The starting design is an antibody Fv set against a flavodoxin domain-containing protein from Ligilactobacillus acidipiscis.

Target sequence: MIAVRYCSKSGNTKKVAKMIAEKLGVEAASIEEPLPDQVDKLYLGGAVHGKMYSDLRKYAEKIDPSQVSEVFMFGTSGGAFSIKTEFTKALSKSGVKIGDGSLFLHGFAPKIKADLNDKQIQELTDFVEATK

Starting heavy and light chains: VH: QVQLQESGPGLVKPSQTLSLTCTVSGYSIDDGFRGNWIRQHPGKGLEWIGYIVGPGTTNYNPSLKSRVTISRDTSKNQFSLKLSSVTAADTAVYYCARIHREEGYWGQGTLVTVSS VL: DVVMTQSPLSLPVTLGQPASISCRSSQSLTRSNGNSLLEWFQQRPGQSPRLLIYGGSNRFSGVPDRFSGSGSGTDFTLKISRVEAEDVGVYYCYQIASRPKTFGQGTKLEIK

Co-folded model of the target and the binder:
Amino acid sequence: MIAVRYCSKSGNTKKVAKMIAEKLGVEAASIEEPLPDQVDKLYLGGAVHGKMYSDLRKYAEKIDPSQVSEVFMFGTSGGAFSIKTEFTKALSKSGVKIGDGSLFLHGFAPKIKADLNDKQIQELTDFVEATK
Amino acid sequence: QVQLQESGPGLVKPSQTLSLTCTVSGYSIDDGFRGNWIRQHPGKGLEWIGYIVGPGTTNYNPSLKSRVTISRDTSKNQFSLKLSSVTAADTAVYYCARIHREEGYWGQGTLVTVSS
Amino acid sequence: DVVMTQSPLSLPVTLGQPASISCRSSQSLTRSNGNSLLEWFQQRPGQSPRLLIYGGSNRFSGVPDRFSGSGSGTDFTLKISRVEAEDVGVYYCYQIASRPKTFGQGTKLEIK
């Protein structure tokens, strides 16, 4: 079972989550939607606006490794920085396996929805192919 | 600094509902909390009943699932256990616990006797 | 359910001597990245359990270094290098890899 979950207020990470989910043949949902009883791979993402949102942090810290076997991180940001370090620390508290490979896309202004350019689409495609 | 304490009746009649509350201090249950209920039958080992995480998501031992409800009250920093239709087999010391990996906080335990 | 089998169930030990407790699970508790989802608890007489070891081998803060954990897959061991009087109690292994979470039957450590 593969699941895709996002924590996003601006819609940019939601768009990326939907693209990941489409390539995986599943539906994307917010972190508010319950997970299935058994998830082999969880693709989990959020927006980066200077700091990791507390809802995403709390969610990541509480992932049950008996329910979720592996987590792949993704996110969107306006600048070059990412929440990868904070996200990794949060996931480590749960004991879930953090998968090899992550996707952090840049150039997304917090209040403006933007389409992925060809390079970003390729990065997303490569990420999904390497982690599926 | 994190402390957990069980409270509730020590004696419950058969067929009634066992109801216990865990009061948490030194940590907010709304912030990254995983609250377990665990019991220890007289002279026996430990049995996991279930947990609740901060957002209110629950998970129960399948052997008890039809009779168990775990809930929370974040305003009181408490989480609770209800076990319905009890029998003498439910006599045990009941613990609330924040356990998972590097978390190892247990309440003092409370004996609940089910007696007809 | 994952069955956790401890051996021995009763462990008389002479003060100052080593002790070893085995825990075997009916399914692997170790993920492909080497992460083991196995914990050890100590319950002294009349007390609540306390955490000794997490992740199969990581000593919890404040636990004396005479306690160590090892193993992977389905076989795990708790060792006490030099048993002290305060080590009397029941030791439990606990798995968080599968639901329901399950404990071993316990090993009662006593001083000869």

Numbering runs sequentially along each chain. The Fv sits over two target stretches, Lys62 to Gln67 and Ser94 to Lys97. Heavy Tyr51 and light Lys101 engage target Asp64, heavy His100 and light Leu37 lie against target Pro65, and heavy Asp31 pairs with target Arg57. All structures and outcomes here come from computation rather than measurement.

## Trial 1: light R31L + I96R

Light Arg31 hydrogen-bonds to the backbone of target Pro65, and light Ile96 grazes target Asp64, Pro65 and Ser66. The pair is computed to be strongly unfavorable against the starting design, and no reliable pose emerges. Leucine cannot supply that hydrogen bond, and arginine may crowd position 96, so either could be responsible.

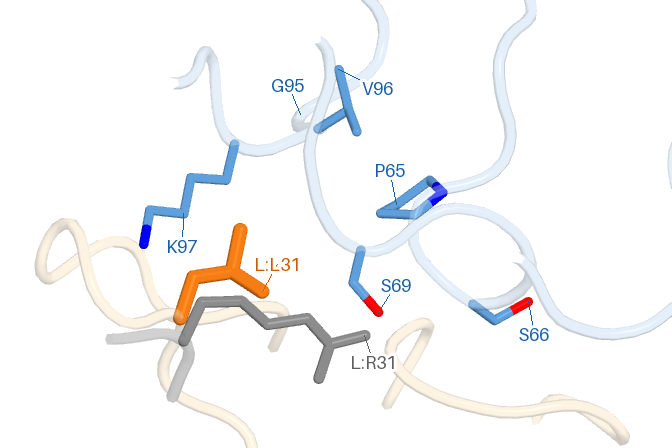
Light R31L overlaid near target Pro65 and Gly95, with the old side chain gray, the new one orange and target residues blue. These views use one predicted model apiece and draw its polar contacts as dashes; a bond that most other predictions lack is treated as absent in the text.

## Trial 2: heavy D31N + G32D

Heavy Asp31 forms a salt bridge with target Arg57, while the backbone of heavy Gly32 hydrogen-bonds to target Lys62. These substitutions are expected to reduce affinity sharply, and the Fv's placement becomes uncertain. Shifting the charge along by one residue also replaces a glycine, whose flexibility this loop may need.

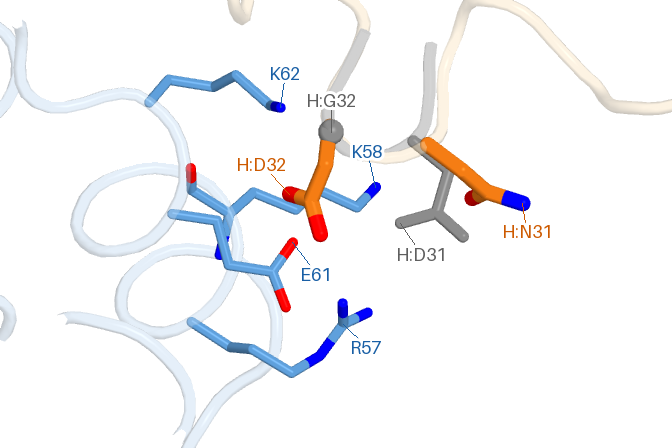
Heavy D31N + G32D overlaid near target Arg57, Lys58 and Lys62.

## Trial 3: heavy D30Q + Y51M, light L37I + I96L

Heavy Tyr51 lies against target Asp64 and hydrogen-bonds to it, and light Leu37 rests on target Pro65. Heavy Asp30 skims target Lys58, and light Ile96 the Asp64 loop. The set is computed to be very unfavorable, with no dependable pose. Losing the tyrosine hydroxyl is a plausible cause, though it is not tested alone.

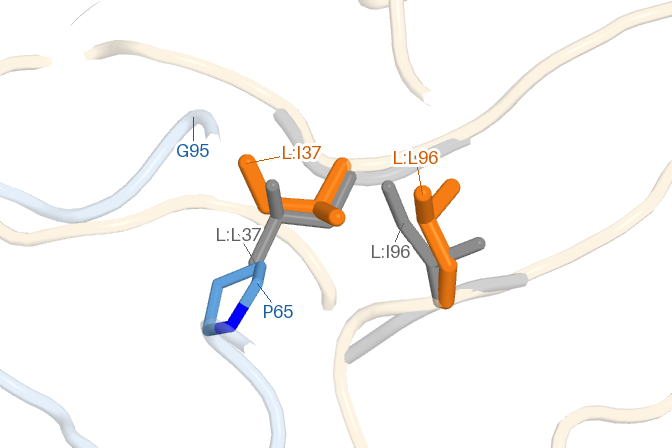
Light L37I + I96L overlaid near target Pro65 and Gly95.

## Trial 4: heavy G32I + F33Y + H100F, light A97V

Heavy His100 contacts target Pro65 and Ser94, hydrogen-bonding to the latter's backbone. Heavy Gly32 bonds to target Lys62, heavy Phe33 has no steady partner, and light Ala97 brushes target Pro65 and Ser66. A large reduction in affinity is expected, and the complex cannot be placed reliably. Every replacement adds bulk, which might distort the loops.

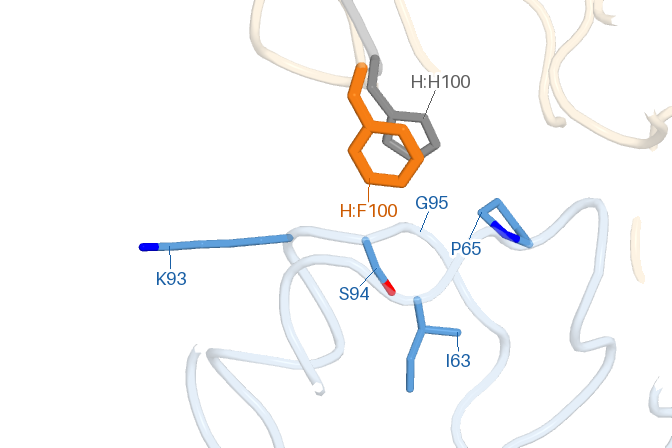
Heavy H100F overlaid near target Pro65 and Ser94.

## Trial 5: heavy H100Y + light S32K

Heavy His100 sits against target Pro65 and Ser94, and light Ser32 hydrogen-bonds to target Lys97. This combination is computed to be strongly unfavorable and leaves the pose unresolved. The new lysine could repel target Lys97, or the tyrosine could fit poorly.

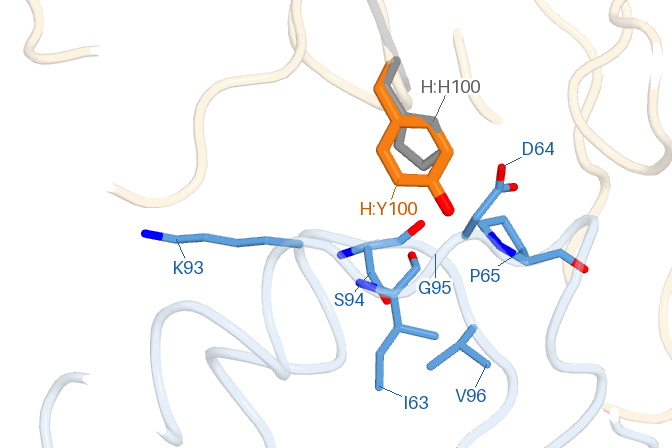
Heavy H100Y overlaid near target Asp64, Pro65 and Ser94.

## Trial 6: light R31K + S98T

Light Arg31 bonds to the target Pro65 backbone, and light Ser98 just reaches target Ser66. Affinity is expected to fall steeply, with no trustworthy pose. Lysine keeps the charge but lacks arginine's broad hydrogen-bonding group, which may matter, although threonine's effect cannot be separated.

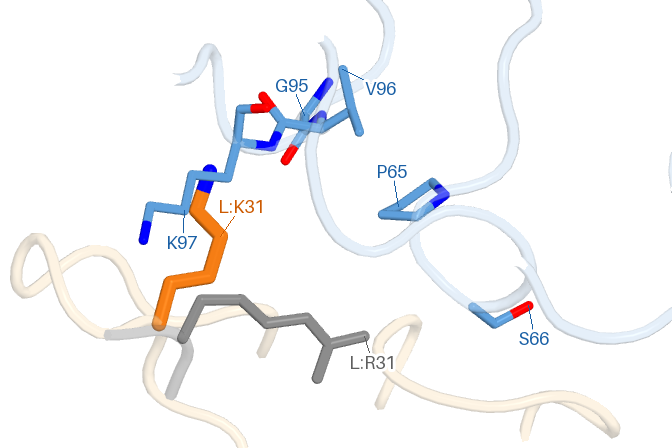
Light R31K overlaid near target Pro65, Gly95 and Lys97.

## Trial 7: heavy I99L + H100F + R101N, light S36T

Heavy His100 and Arg101 together cover target Pro65, Ser94 and Gly95, while heavy Ile99 and light Ser36 make no lasting contact. The result is computed to be highly unfavorable, and the binding arrangement is uncertain. Changing consecutive residues may reshape heavy CDR3.

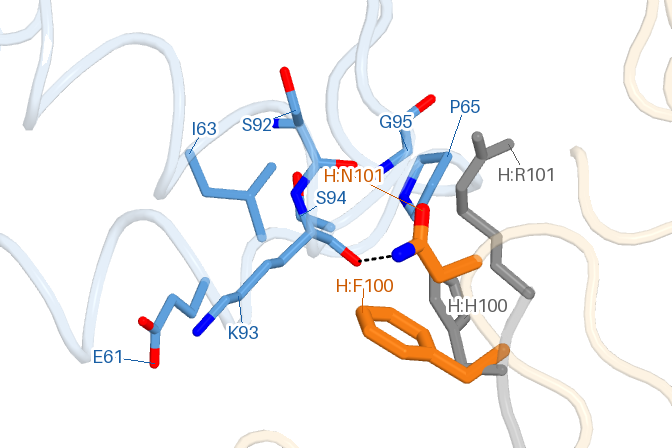
Heavy H100F + R101N near target Pro65, Ser94 and Gly95.

## Trial 8: heavy D30I + F33G + Y51H + H100R

Heavy Tyr51 holds target Asp64, and heavy His100 meets target Pro65 and Ser94. Heavy Asp30 grazes target Lys58, while heavy Phe33 makes no steady contact. The substitutions are expected to reduce affinity greatly, and no convincing pose forms. Removing phenylalanine could loosen heavy CDR1, and arginine adds positive charge near target lysines.

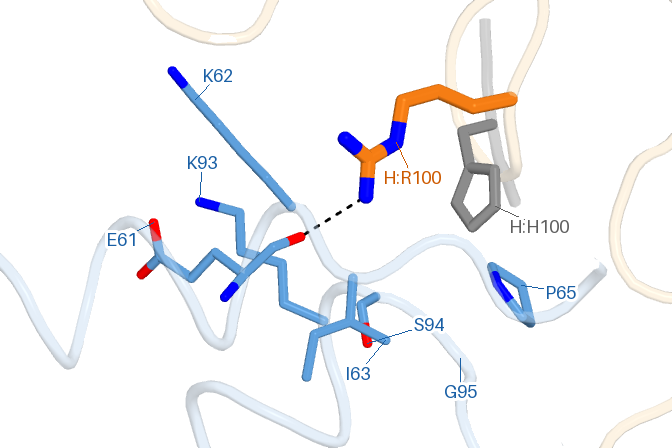
Heavy H100R near target Lys62, Pro65 and Lys93.

## Trial 9: heavy R101Q + light N33E

Heavy Arg101 lies on target Ser94 and Gly95, and light Asn33 against target Lys97. The pair is computed to be roughly neutral, so the starting design remains the best design so far. Heavy Gln101 only skims target Ser92 to Gly95, and light Glu33 brushes target Ile98. Light Arg99 gains a salt bridge to target Asp37 and a hydrogen bond to target Ser66, perhaps offsetting the looser fit.

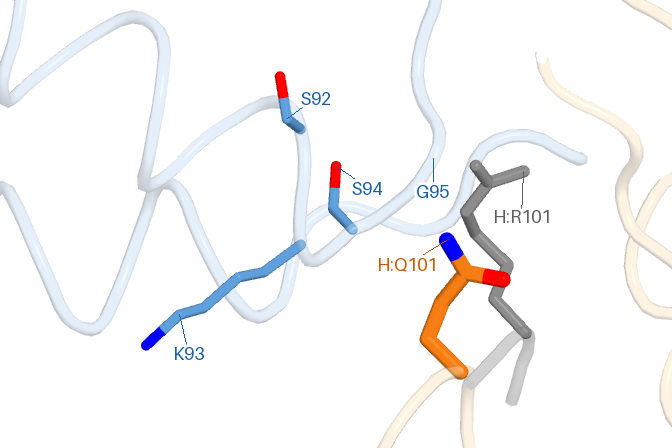
Heavy R101Q near target Ser92 to Gly95.

## Trial 10: heavy D31P

Heavy Asp31 supplies the salt bridge to target Arg57. Replacing it is expected to enhance affinity, and this variant becomes the best design so far. Heavy Pro31 only grazes target Tyr59, but heavy Asp30 now pairs with target Lys58, and light Arg99 engages target Asp37 and Gln38. The original bridge is thus dispensable in the model, and proline probably acts by repositioning the loop.

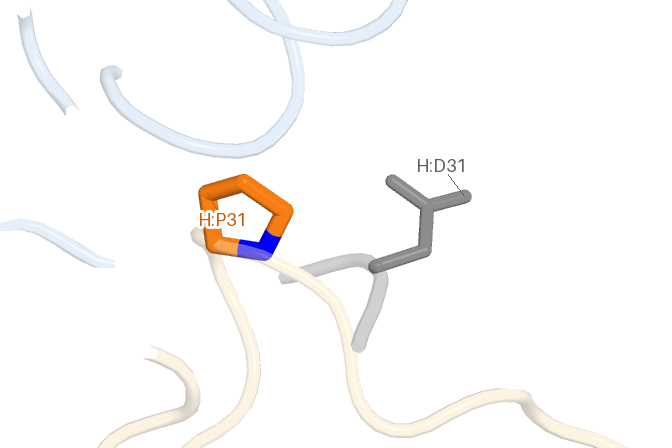
Heavy D31P with the designs superimposed and no target residue close enough to draw.

## Trial 11: heavy G32E + Y51Q + R101W, light R31Y

Heavy Gly32 now skims target Lys58, Tyr59 and Lys62, and heavy Tyr51 still holds target Asp64. Heavy Arg101 bonds to the target Lys93 backbone and covers Ser94 and Gly95, while light Arg31 bonds to target Pro65. Against the Pro31 design, the set is computed to be strongly unfavorable, without a credible pose. Disturbing several hydrogen bonds at once may be too costly.

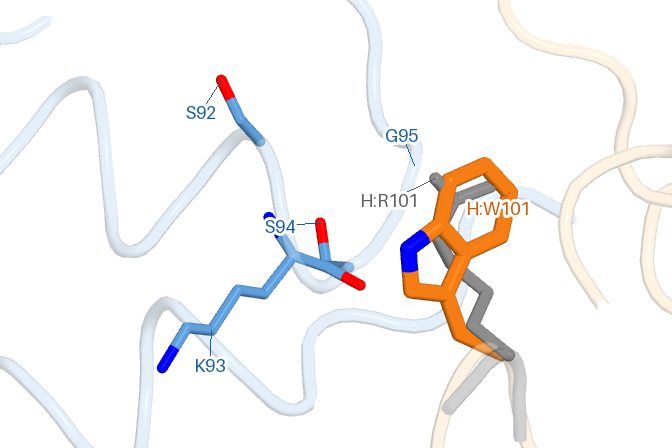
Heavy R101W overlaid near target Ser92 to Gly95.

## Trial 12: heavy R34H + H100F

Heavy Arg34 hydrogen-bonds to the target Lys62 backbone, and heavy His100 retains its contacts with target Pro65 and Ser94. The pair is computed to be favorable, and both substitutions are carried forward.

Heavy His34 keeps the backbone bond and also touches target Asp64. Heavy Phe100 gives up a hydrogen bond but spreads across target Lys62, Asp64, Pro65 and Ser94. Heavy Thr57 bonds to the target Leu35 backbone, and heavy Arg98 no longer sits close to the like-charged target Lys62. Broader packing and less repulsion could both help. H100F also appears in trials 4 and 7, so its companions or the background evidently matter.

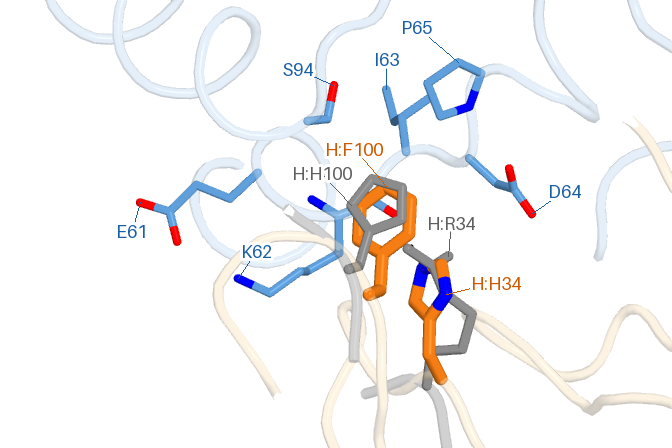
Heavy R34H + H100F near target Lys62, Asp64, Pro65 and Ser94.

## Trial 13: heavy P31I + R101L + E103D, light N35V

Heavy Pro31 now rests on target Asp55 and Tyr59, and heavy Arg101 contacts target Lys93 and Ser94. Heavy Glu103 lies against target Lys62, and light Asn35 against target Gly95. The changes are expected to enhance affinity, and all join the best design so far.

Heavy Ile31 reaches target Ile31, Glu32, Asp55, Lys58 and Tyr59, while heavy Asp103 forms a salt bridge with target Lys62. Heavy Leu101 stays on target Ser94, and light Val35 makes only glancing contact. Light Arg31 switches from target Pro65 to the Gly95 backbone, and light Asn33 bonds to the target Ser92 backbone. The wider packing and new bridge are likely contributors, but neither is isolated.

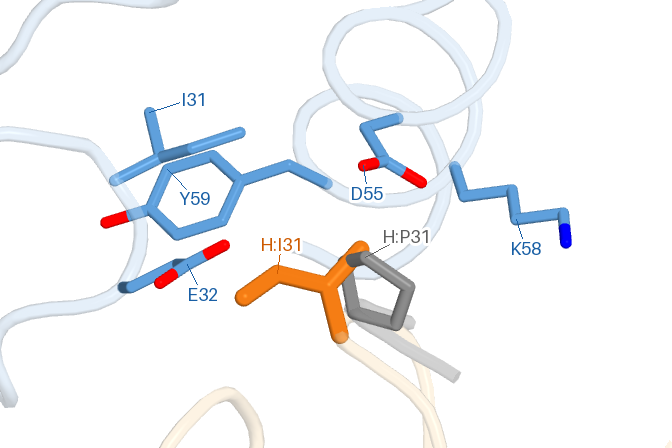
Heavy P31I near target Ile31, Glu32, Asp55, Lys58 and Tyr59.

## Trial 14: heavy F100H + L101R

Heavy Phe100 contacts target Lys62, Asp64 and Ser94, and heavy Leu101 touches Ser94. Restoring the original residues is computed to be unfavorable, so phenylalanine and leucine stay. Heavy His100 touches only target Asp64, although heavy Arg101 regains its bond to target Lys93. Light Arg31 returns to target Pro65, and the light-chain bonds to target Gly95 and Ser92 disappear. The hydrophobic pair appears to seat both chains better.

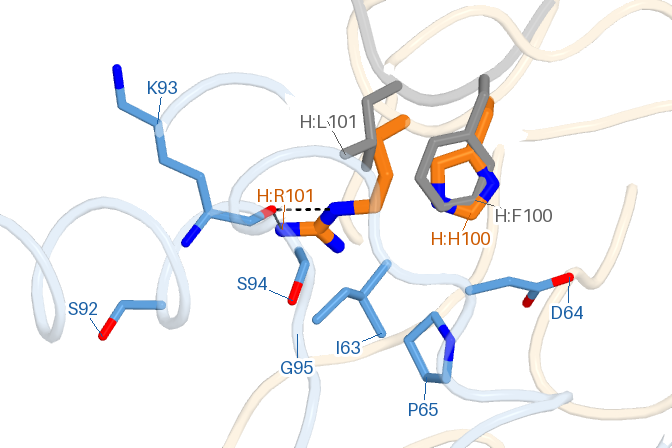
Heavy F100H + L101R near target Asp64, Lys93 and Ser94.

## Trial 15: heavy V53T + light I96L

Heavy Val53 brushes target Gln67, and light Ile96 brushes target Asp64. The pair is expected to enhance affinity, and both are kept. Heavy Thr53 has no steady contact and light Leu96 remains marginal, so direct contacts do not explain the gain. Heavy CDR2 may settle differently: its Pro55 leaves target Glu33 and Pro34, Thr57 meets target Pro34, Thr58 bonds to target Gln67, and Asn59 trades target Asp37 for Asp64.

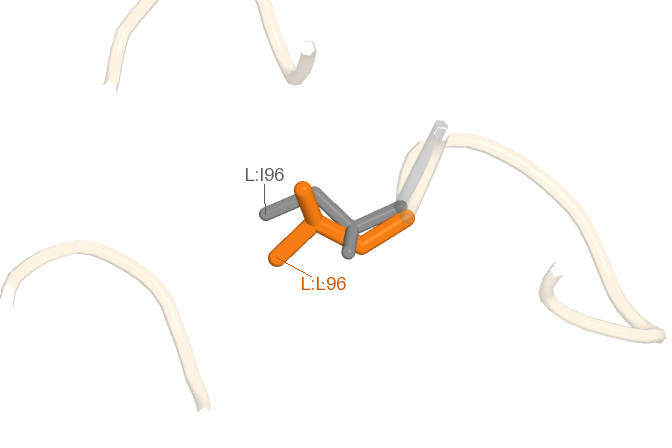
Light I96L, with no target residue close enough to draw.

## Trial 16: heavy I31F + T57W, light R31V + L37Y

Heavy Ile31 fills the patch around target Tyr59, and heavy Thr57 contacts target Pro34 and bonds to the Leu35 backbone. Light Arg31 bonds to target Gly95, and light Leu37 rests on target Pro65. A large reduction in affinity is expected, and none is kept.

Heavy Phe31 loses target Lys58. Heavy Trp57 and light Val31 keep their packing but lose their hydrogen bonds, and heavy Thr58, Asn59 and Lys65 lose polar contacts too. New links, including light Tyr37 to the target Ser94 backbone and heavy Glu102 to target Lys62, apparently cannot compensate.

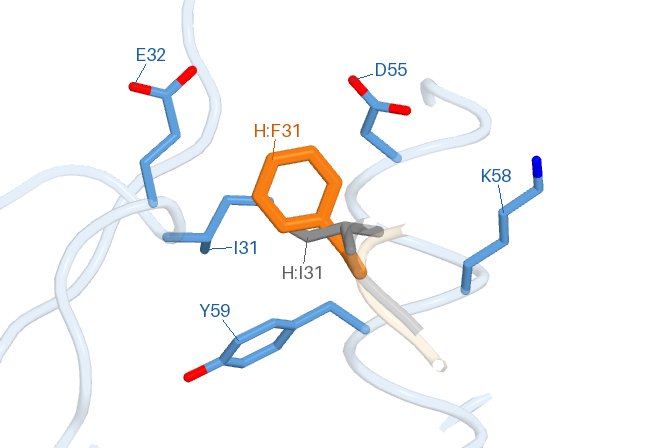
Heavy I31F near target Ile31, Glu32, Asp55, Lys58 and Tyr59.

## What this target wants

The best design overall comes from trial 15, with a confidently modelled interface and a far more favorable computed outcome than the start. It carries heavy D31I + R34H + V53T + H100F + R101L + E103D and light N35V + I96L.

Final sequences: VH: QVQLQESGPGLVKPSQTLSLTCTVSGYSIDIGFHGNWIRQHPGKGLEWIGYITGPGTTNYNPSLKSRVTISRDTSKNQFSLKLSSVTAADTAVYYCARIFLEDGYWGQGTLVTVSS VL: DVVMTQSPLSLPVTLGQPASISCRSSQSLTRSNGVSLLEWFQQRPGQSPRLLIYGGSNRFSGVPDRFSGSGSGTDFTLKISRVEAEDVGVYYCYQLASRPKTFGQGTKLEIK

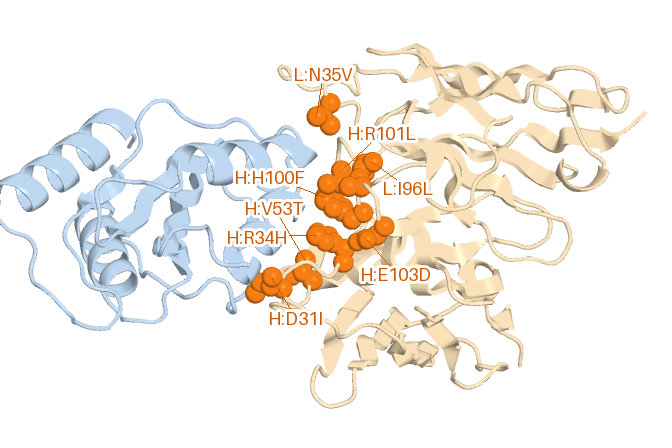
The final complex, with the target pale blue, the binder pale orange and substituted side chains as orange spheres.

The predictions favor hydrophobic packing surrounded by well-placed polar groups. Heavy Ile31 suits the patch around target Tyr59, heavy Phe100 covers target Lys62 to Asp64, and leucines at heavy 101 and light 37 meet target Ser94 and Pro65.

Target Asp64 takes hydrogen bonds from heavy Tyr51 and Asn59 and a salt bridge from light Lys101. Acidic heavy Asp30 and Asp103 complement target Lys58 and Lys62, while basic heavy Lys65 and light Arg99 complement target Asp37. Exposed target backbone is met by hydrogen-bonding side chains at heavy His34 and Thr57 and light Arg31 and Asn33.

The predictions argue against replacing heavy Gly32, heavy Tyr51 or light Arg31, and against trading hydrogen bonds for bulk at heavy Thr57. Those substitutions only ever appear alongside others, so these cautions remain inferences.